# A Helical Minibinder Against the Strand Face of a DUF6593 Protein

The binder covers a mostly nonpolar sheet surface on the target, lined by V128, T130, V132, V133, M143 and V146. Around it lie the loop residues F5, I7, D8, M27 and Y28, and a rim of charge: E117, D147 and E148 are acidic, R124 and K149 basic. The target is the DUF6593 domain-containing protein from Agaricomycetes, possibly one domain of it.

Target sequence: MSTTFGIDLLLNDKSPNNLTDSEFVDMYERLRLRVHCTLRSSDRTVIMVYKSSVHAPIACLEFGAEHALGTVKVAGQESVPMNDYLTRVSRNSRVRKFVASDGQTYTWSYEGGDETEWQCLNSRSYSVATYVVNKTANPTQGMVAVDEKYIHIAGELLVSLIIMRHILKYNL

The binder is a 66-residue minibinder that meets the target with two helices. Helix 1 lies along the strands, with F13, L17 and F24 on nonpolar residues and several charged side chains at the rim. Helix 2 covers the loops around F5 and M27.

Starting design, the first baseline: MTEDEAREAQRDFNARLIARMVEFRGQRLEEFLEENPGAGPEEIAEYLRGLREDLAPSIARVLAQN

Folding the sequences together gives this model.
Amino acid sequence: MSTTFGIDLLLNDKSPNNLTDSEFVDMYERLRLRVHCTLRSSDRTVIMVYKSSVHAPIACLEFGAEHALGTVKVAGQESVPMNDYLTRVSRNSRVRKFVASDGQTYTWSYEGGDETEWQCLNSRSYSVATYVVNKTANPTQGMVAVDEKYIHIAGELLVSLIIMRHILKYNL
Amino acid sequence: MTEDEAREAQRDFNARLIARMVEFRGQRLEEFLEENPGAGPEEIAEYLRGLREDLAPSIARVLAQN
């Protein structure tokens, strides 16, 4: 049996209180993702997610008027409604699932605790990512922890997390 | 917030990050045992060693961020 393991991805959220403009930087600098609002009007808000070093989008998020959910386009895929991308598991809008580019299903749920805001489970109910926050810090500290086995979908984990945090913020 | 209170909050945040990484490793071990029900003590020990070796640098990095 070969046992080769990697180092978990720890993405430091540079602006935890700003859902439209922040940067997520791995502690080992293996990945740097920027979240940038390119358009804000009464009718829509457009947010780009991209790798900072190559200036290439990995996703485009479009929210509608009054913060309504809109569409998401993940690079290499067709644009889809956010409600089709992150589908409800139950009546609880804060528990939703998506299918990642690896063909597997992942579920985000809001934890509500002081230090853990969101947890992402795989189809076997194992935790693969969390958004950990220290709201008592000034400034607020935030970090996305991703199991090294799932680094290949880190971008999609961030994109889906942004949408879930938007759903919570605006009680959608 | 005092300097001591801020330092304790940072230690608590770091501890929670480390706990998440440990949890990921425990789930990997659970998965290994389910997939390899015939694994003996030596195979399990080798798997655990690999899990711990990969964890140590990450713990060190988290602790150094202060």
């Amino acid at each position: 049996m070969s046992t080769t393991f990697g180092i978990d991805l720890l993405l430091n959220d540079k602006s935890p209180n700003n859902l439209t403009d922040s940067e997520f930087v791995d502690m080992y600098e293996r990945l740097r993702l920027r979240v940038h609002c390119t358009l804000r009007s009464s009718d829509r808000t457009v947010i780009m997610v991209y790798k900072s070093s190559v200036h290439a989008p990995i996703a485009c998020l479009e929210f509608g008027a009054e913060h309504a959910l809109g569409t998401v386009k993940v690079a290499g895929q067709e644009s889809v409604p956010m409600n089709d991308y992150l589908t409800r598991v139950s009546r609880n809008s804060r528990v939703r699932k998506f299918v990642a580019s690896d063909g597997q299903t992942y579920t985000w749920s809001y934890e509500g605790g002081d230090e853990t805001e969101w947890q992402c489970l795989n189809s076997r109910s194992y935790s693969v990512a969390t958004y950990v926050v220290n709201k008592t810090a000034n400034p607020t500290q935030g970090m996305v922890a991703v199991d090294e086995k799932y680094i290949h979908i880190a971008g999609e984990l961030l994109v889906s997390l942004i949408i879930m945090r938007h759903i919570l913020k605006y009680n959608l | 917030m005092t300097e001591d209170e801020a330092r304790e909050a940072q230690r608590d945040f770091n501890a929670r990050l480390i706990a998440r990484m440990v949890e990921f490793r425990g789930q990997r071990l659970e998965e290994f045992l389910e997939e390899n029900p015939g694994a003996g003590p030596e195979e399990i020990a080798e798997y655990l060693r690999g899990l711990r070796e990969d964890l140590a640098p990450s713990i060190a990095r988290v602790l150094a961020q202060n």

Every structure and every change in binding described here was computed; none was measured.

## E34R

The first mutation, E34R, reversed a charge near the end of helix 1. Predicted affinity was essentially unchanged, so the baseline stayed as it was. E34 had formed a salt bridge with the target's R124. The new arginine sat close to that like charge, yet it packed against R124 and hydrogen-bonded to the target's Y126. Those new contacts may have offset the lost charge pairing.

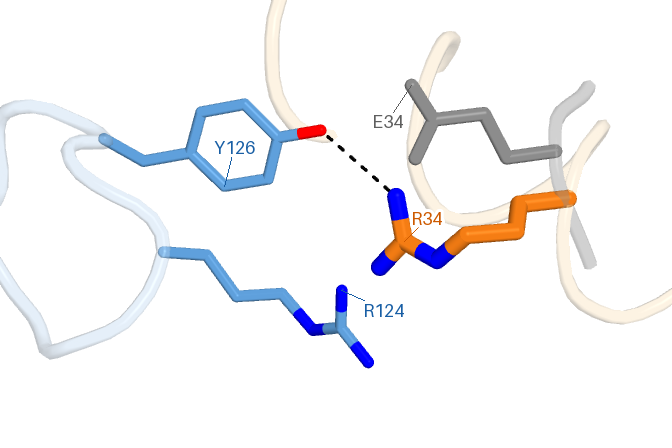
Close-up of E34R with the target's R124 and Y126; the old side chain is gray, the new one orange and the target's residues blue. These views use one predicted model apiece and draw its polar contacts as dashes; the description keeps to bonds found in a majority of the models.

## R16Y

R16Y replaced a positively charged side chain in the first half of helix 1 with an aromatic one. The mutant was far inferior by the score, and the baseline was kept. R16 had packed against the target's E115. No reliable complex was predicted for the tyrosine, so its contacts cannot be read. Losing a positive charge beside an acidic residue is one plausible reason.

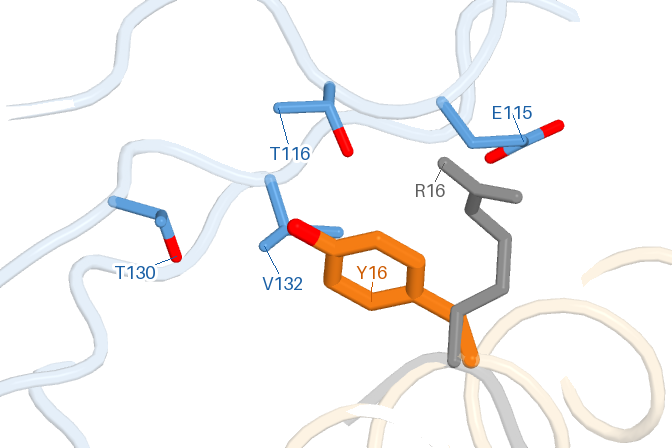
Close-up of R16Y, laid onto the earlier design's pose, with the target's E115, T116, T130 and V132.

## D54S

On helix 2, D54S exchanged an acidic residue for a small neutral one. The mutation was predicted to stabilize the complex, and the mutant became the new baseline. D54 had packed on the target's F5 and hydrogen-bonded to its backbone. S54 kept the packing but not the hydrogen bond. Elsewhere, F24 now packed on A129, and Q65 hydrogen-bonded to Q141. Serine may suit this spot because it stays polar without placing a charge against an aromatic ring.

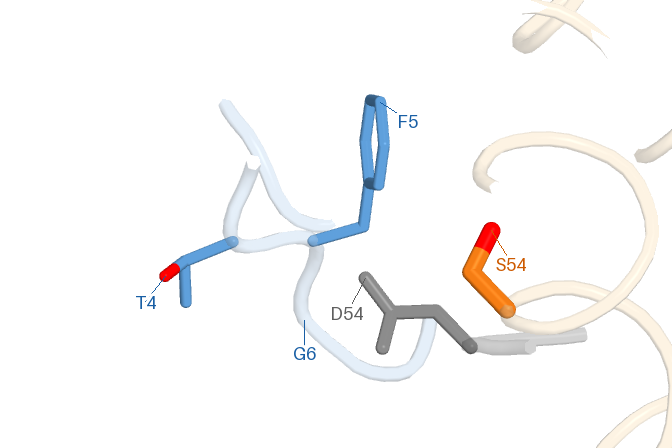
Close-up of D54S with the target's T4, F5 and G6.

## Q65N

Q65N shortened a side chain near the end of helix 2 while keeping its amide. Predicted affinity barely moved, and the D54S baseline stood. Q65 had hydrogen-bonded to the target's Q141; N65 packed on M27 instead, while E31 gained packing on Y126. The shorter side chain probably could not reach Q141, a loss that seems to have cost little.

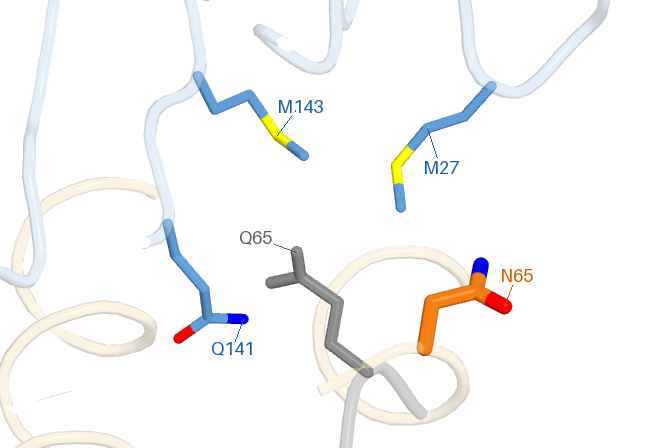
Close-up of Q65N with the target's M27, Q141 and M143.

## A9G/R20M/S58A

This mutant combined A9G and R20M on helix 1 with S58A on helix 2. Predicted affinity was much lower, and the baseline was retained. A9 had packed on the target's T136, R20 had packed on T130 and formed a salt bridge with E117, and S58 had lain only at the margin of I7, D8, L10 and Y28. The model gave no dependable pose for the triple mutant. Methionine cannot pair with E117, which may have contributed, but this trial cannot divide the loss among the three mutations.

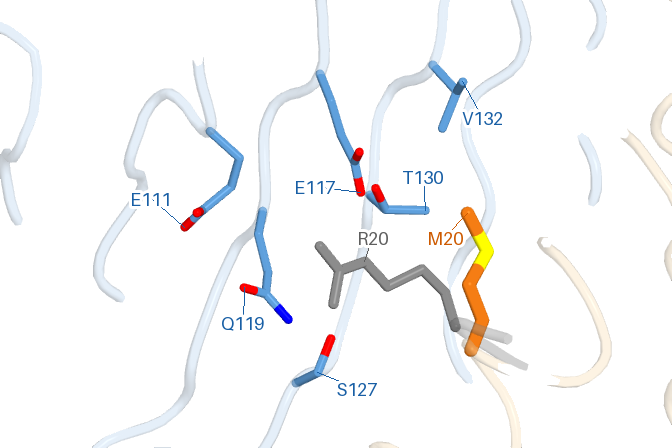
Close-up of R20M, laid onto the earlier design's pose, with the target's E111, E117, Q119, S127, T130 and V132.

## F13Y

F13Y added one hydroxyl group to a phenylalanine in the first half of helix 1. It was predicted to destabilize the complex severely, so F13 remained in the baseline. F13 had packed across the target's V132, V133, N134, Q141 and G142. The mutant's pose was too uncertain to show what replaced those contacts. A likely reason is that the close packing there had no room for an extra polar group.

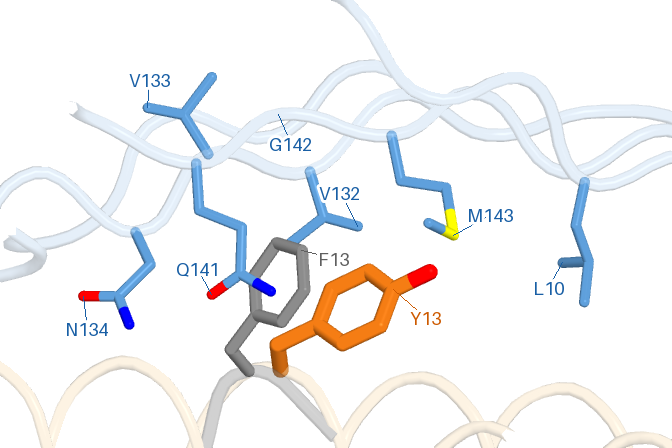
Close-up of F13Y, laid onto the earlier design's pose, with the target's L10, V132, V133, N134, Q141, G142 and M143.

## F24Q

F24Q put a polar amide in place of an aromatic ring in the second half of helix 1. Predicted affinity decreased plainly, and the baseline did not change. F24 had packed on the target's D8, S127, V128, A129, A145, V146 and D147. Q24 touched only S127, by packing and a hydrogen bond. R28 also came near the like charge of K149, while Q65 gained packing on M27. One hydrogen bond probably did not repay the loss of so much nonpolar contact.

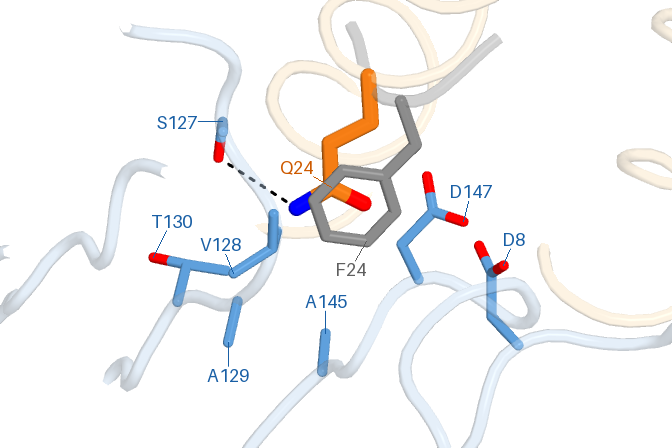
Close-up of F24Q with the target's D8, S127, V128, A129, T130, A145 and D147.

## Y47H

Y47H swapped one aromatic residue for a smaller one on helix 2. By the score the two were nearly level, and the baseline was left alone. Y47 had packed on the target's T3 and F5; H47 kept only F5. E31 gained packing on Y126, and Q65 on M27. The retained aromatic contact with F5 may be why so little changed.

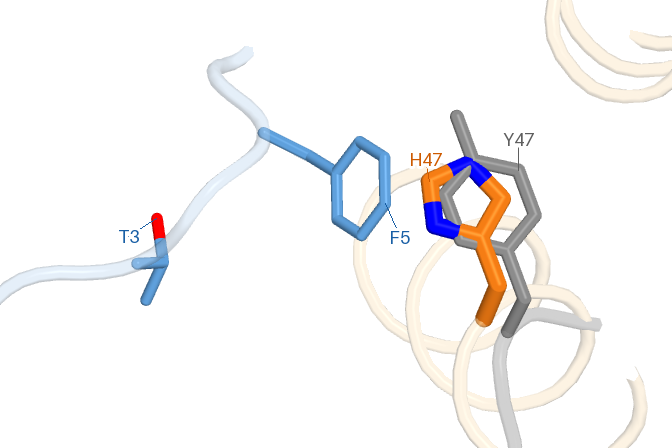
Close-up of Y47H with the target's T3 and F5.

## F13L/L17R/R25F

Three helix 1 mutations came together here: F13L, L17R and R25F. The mutant was inferior by a wide margin, and the baseline held. F13 had covered the target's V132, V133, N134, Q141 and G142, L17 had packed on V132 and M143, and R25 had formed a salt bridge with D8. No trustworthy pose emerged. L17R would set a charge against nonpolar residues, a probable problem, though its share of the loss is unknown.

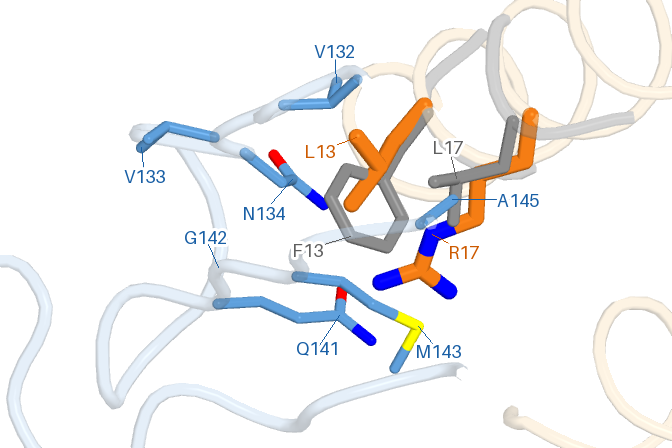
Close-up of F13L and L17R, laid onto the earlier design's pose, with the target's V132, V133, N134, Q141, G142, M143 and A145.

## R20Q

R20Q kept a polar side chain in the middle of helix 1 but removed its charge. Predicted affinity fell sharply, leaving the baseline in place. R20 had paired with the target's E117 and packed on T130. The glutamine mutant yielded no reliable pose. Since this mutation was made alone, the drop belongs to position 20, and the lost charge pairing with E117 is the likeliest cause.

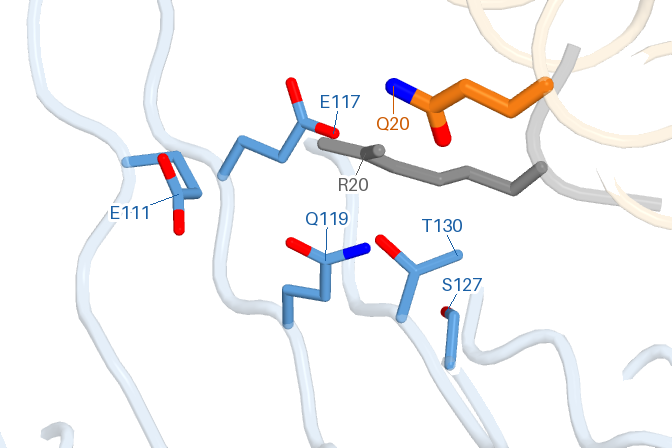
Close-up of R20Q, laid onto the earlier design's pose, with the target's E111, E117, Q119, S127 and T130.

## E30R

E30R reversed a charge toward the end of helix 1. The complex was predicted to be strongly destabilized, and E30 was kept. Its only listed contact had been a hydrogen bond to the target's Y126. The mutant's contacts could not be read with confidence. Losing a single hydrogen bond seems too little to explain so large a drop, and the contacts offer no fuller explanation.

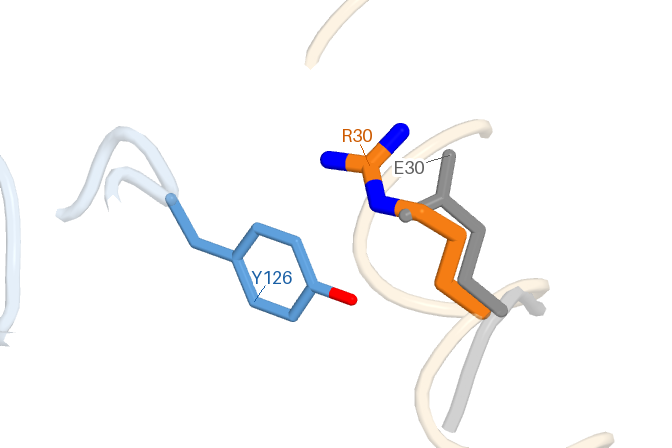
Close-up of E30R, laid onto the earlier design's pose, with the target's Y126.

## M21Y

M21Y traded a flexible side chain in the middle of helix 1 for a bulky aromatic one. Predicted affinity was far lower, and the baseline carried on unchanged. M21 had packed on the target's D8, and the prediction for Y21 was too unsure to assign any contact. The rigid ring may not fit where methionine could adapt.

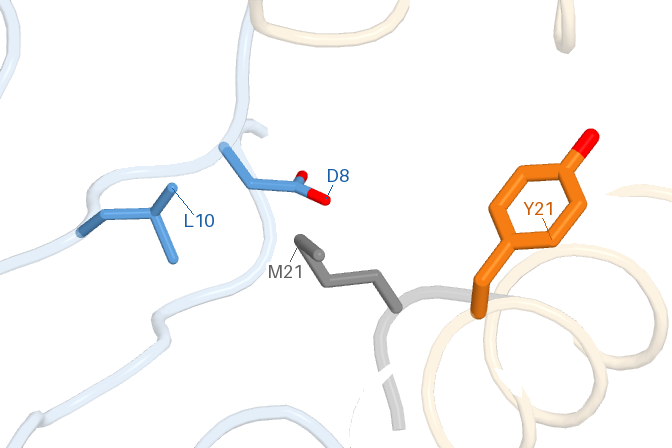
Close-up of M21Y, laid onto the earlier design's pose, with the target's D8 and L10.

## A6Y/F13Y/S58V

This mutant joined A6Y and F13Y on helix 1 with S58V on helix 2. It scored far below the baseline, which was kept. A6 had only grazed the target's T136, S58 had been marginal near I7, D8, L10 and Y28, and F13 had made its broad contact with V132, V133, N134, Q141 and G142. Again no firm pose was predicted. F13Y alone had already produced a large loss, so it could account for this one; the effects of A6Y and S58V remain unknown.

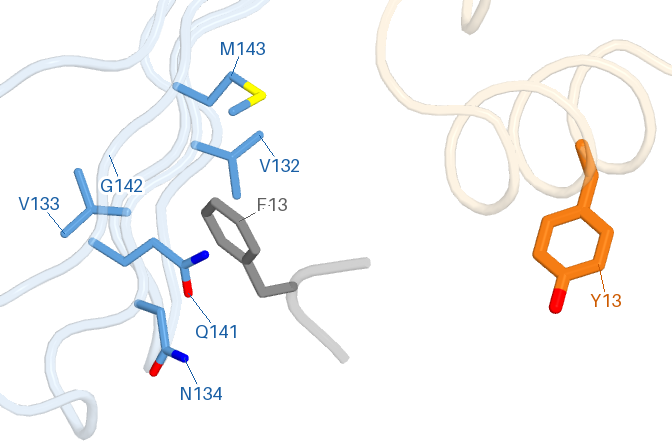
Close-up of F13Y, laid onto the earlier design's pose, with the target's V132, V133, N134, Q141, G142 and M143.

## S54V

S54V returned to helix 2, replacing the baseline's serine with a branched, nonpolar residue. Predicted affinity dropped greatly, and S54 stayed. S54 had packed on the target's F5; V54 held no steady contact, and the whole pose shifted. F24 lost A129, and Q27 lost its packing on S127. Aspartate and serine, the residues that had held the pose from this position, are both polar, which suggests that valine's lack of polarity hurt.

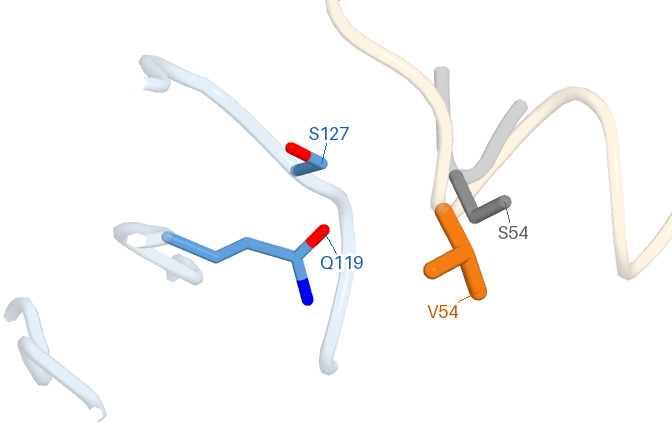
Close-up of S54V, with the old binder laid onto the new pose, and the target's Q119 and S127.

## R61A

R61A cut a long charged side chain near the end of helix 2 down to a methyl group. The mutant was superior by the score and became the new baseline, now carrying D54S/R61A. R61 had packed on the target's M27 and Y28 and hydrogen-bonded to the backbone of M27. A61 kept the packing and lost the hydrogen bond. P57 gained packing on I7, and S58 a hydrogen bond to the backbone of D8, while F24 lost A129 and Q65 lost Q141. The smaller side chain may have let neighboring residues settle better.

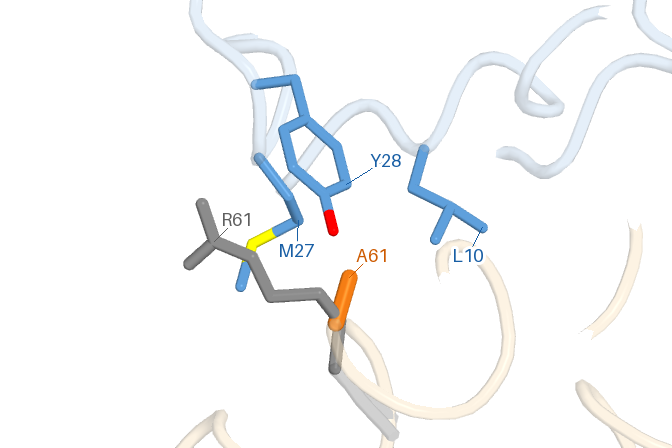
Close-up of R61A with the target's L10, M27 and Y28.

## F13I/E34M/P57M

F13I and E34M on helix 1 were combined with P57M on helix 2. Predicted affinity was much lower than the baseline's, so none of the three was carried forward. F13 had packed on the target's V132, V133, N134, Q141 and G142, E34 had paired with R124, and P57 had packed on I7 while its own backbone hydrogen-bonded to Y28. The mutant adopted a different pose in which none of the new residues made steady contact. Losing the aromatic ring at position 13 may have mattered, but the mutations were not separated.

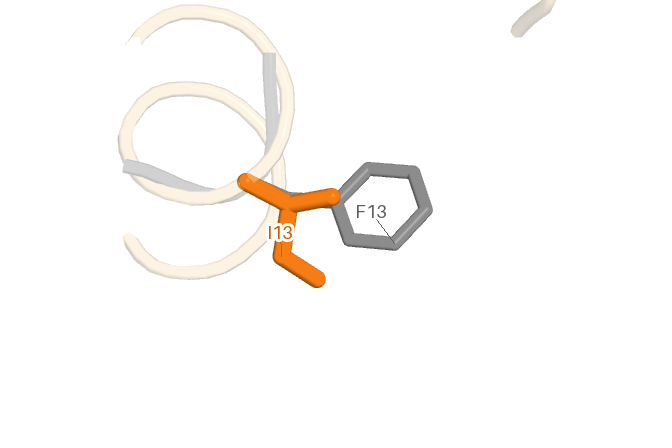
Close-up of F13I, with the old binder laid onto the new pose and no target residue close enough to be drawn.

## R16K/E23Q/P57I

This mutant carried R16K and E23Q on helix 1 and P57I on helix 2. It was predicted to stabilize the complex, and all three mutations entered the baseline. R16 had packed on the target's V132 and hydrogen-bonded to the backbone of V133; K16 kept V132 and hydrogen-bonded to T116. E23 had been marginal near Q119 and S127, whereas Q23 packed on S127. I57 still packed on I7, but the backbone hydrogen bond to Y28 was gone. Elsewhere, E30 hydrogen-bonded to Y126, S54 to the backbone of G6, and Q65 packed on M143, while M21 lost L10. Isoleucine is a good nonpolar match for I7, though the gain cannot be assigned to any one mutation.

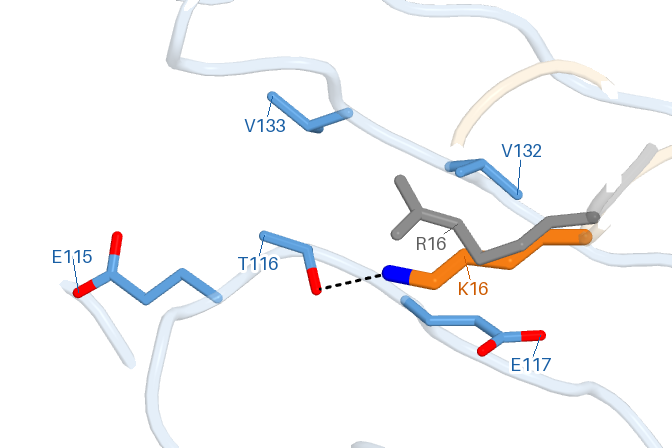
Close-up of R16K with the target's E115, T116, E117, V132 and V133.

## The Best Design

The overall best was this last baseline, which differs from the start by R16K/E23Q/D54S/P57I/R61A. Its predicted affinity was far higher than the starting design's.

Final design: MTEDEAREAQRDFNAKLIARMVQFRGQRLEEFLEENPGAGPEEIAEYLRGLRESLAISIAAVLAQN

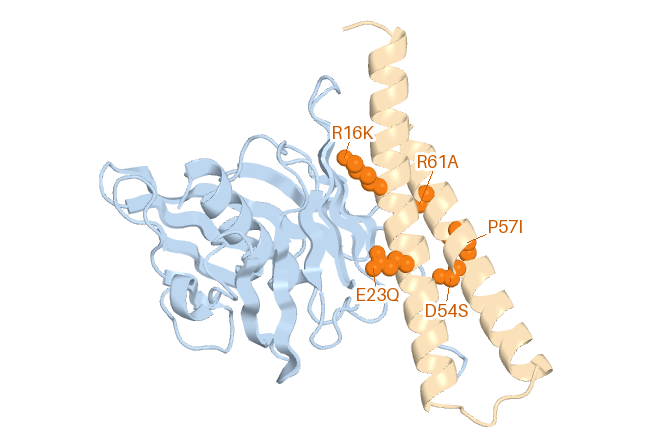
The whole final complex, with the target pale blue, the binder pale orange and the side chains that differ from the start shown as orange spheres.

## What This Target Wants From a Binder

The predictions favor an aromatic, fully nonpolar core on helix 1. Phenylalanine at 13 covers V132, V133 and their neighbors; tyrosine alone cost a great deal there, and leucine and isoleucine appeared only in combinations that failed to improve. Phenylalanine at 24 is favored over glutamine. Leucine at 17 suits V132 and M143, though its replacement was never tested alone. Methionine at 21 is preferred to tyrosine.

Around that core, charge should match the target. Position 20 favors arginine facing E117, and position 16 favors a positive side chain over tyrosine. Glutamate at 30 is far better than arginine, for reasons the contacts leave unclear. R25 facing D8, R28 facing D147 and E148, and E31 facing K149 are sensible pairings to keep, although no mutation tested them singly.

On helix 2, the predictions favor a small polar residue at 54, with serine ahead of aspartate and far ahead of valine, and alanine over arginine at 61. Isoleucine at 57 is promising beside I7, but it arrived with two other mutations. Positions 34, 47 and 65 look more forgiving, since E34R, Y47H and Q65N each changed little. What to avoid is extra polarity or charge against the strand core, loss of the positive charge facing E117, and a nonpolar branched residue at 54.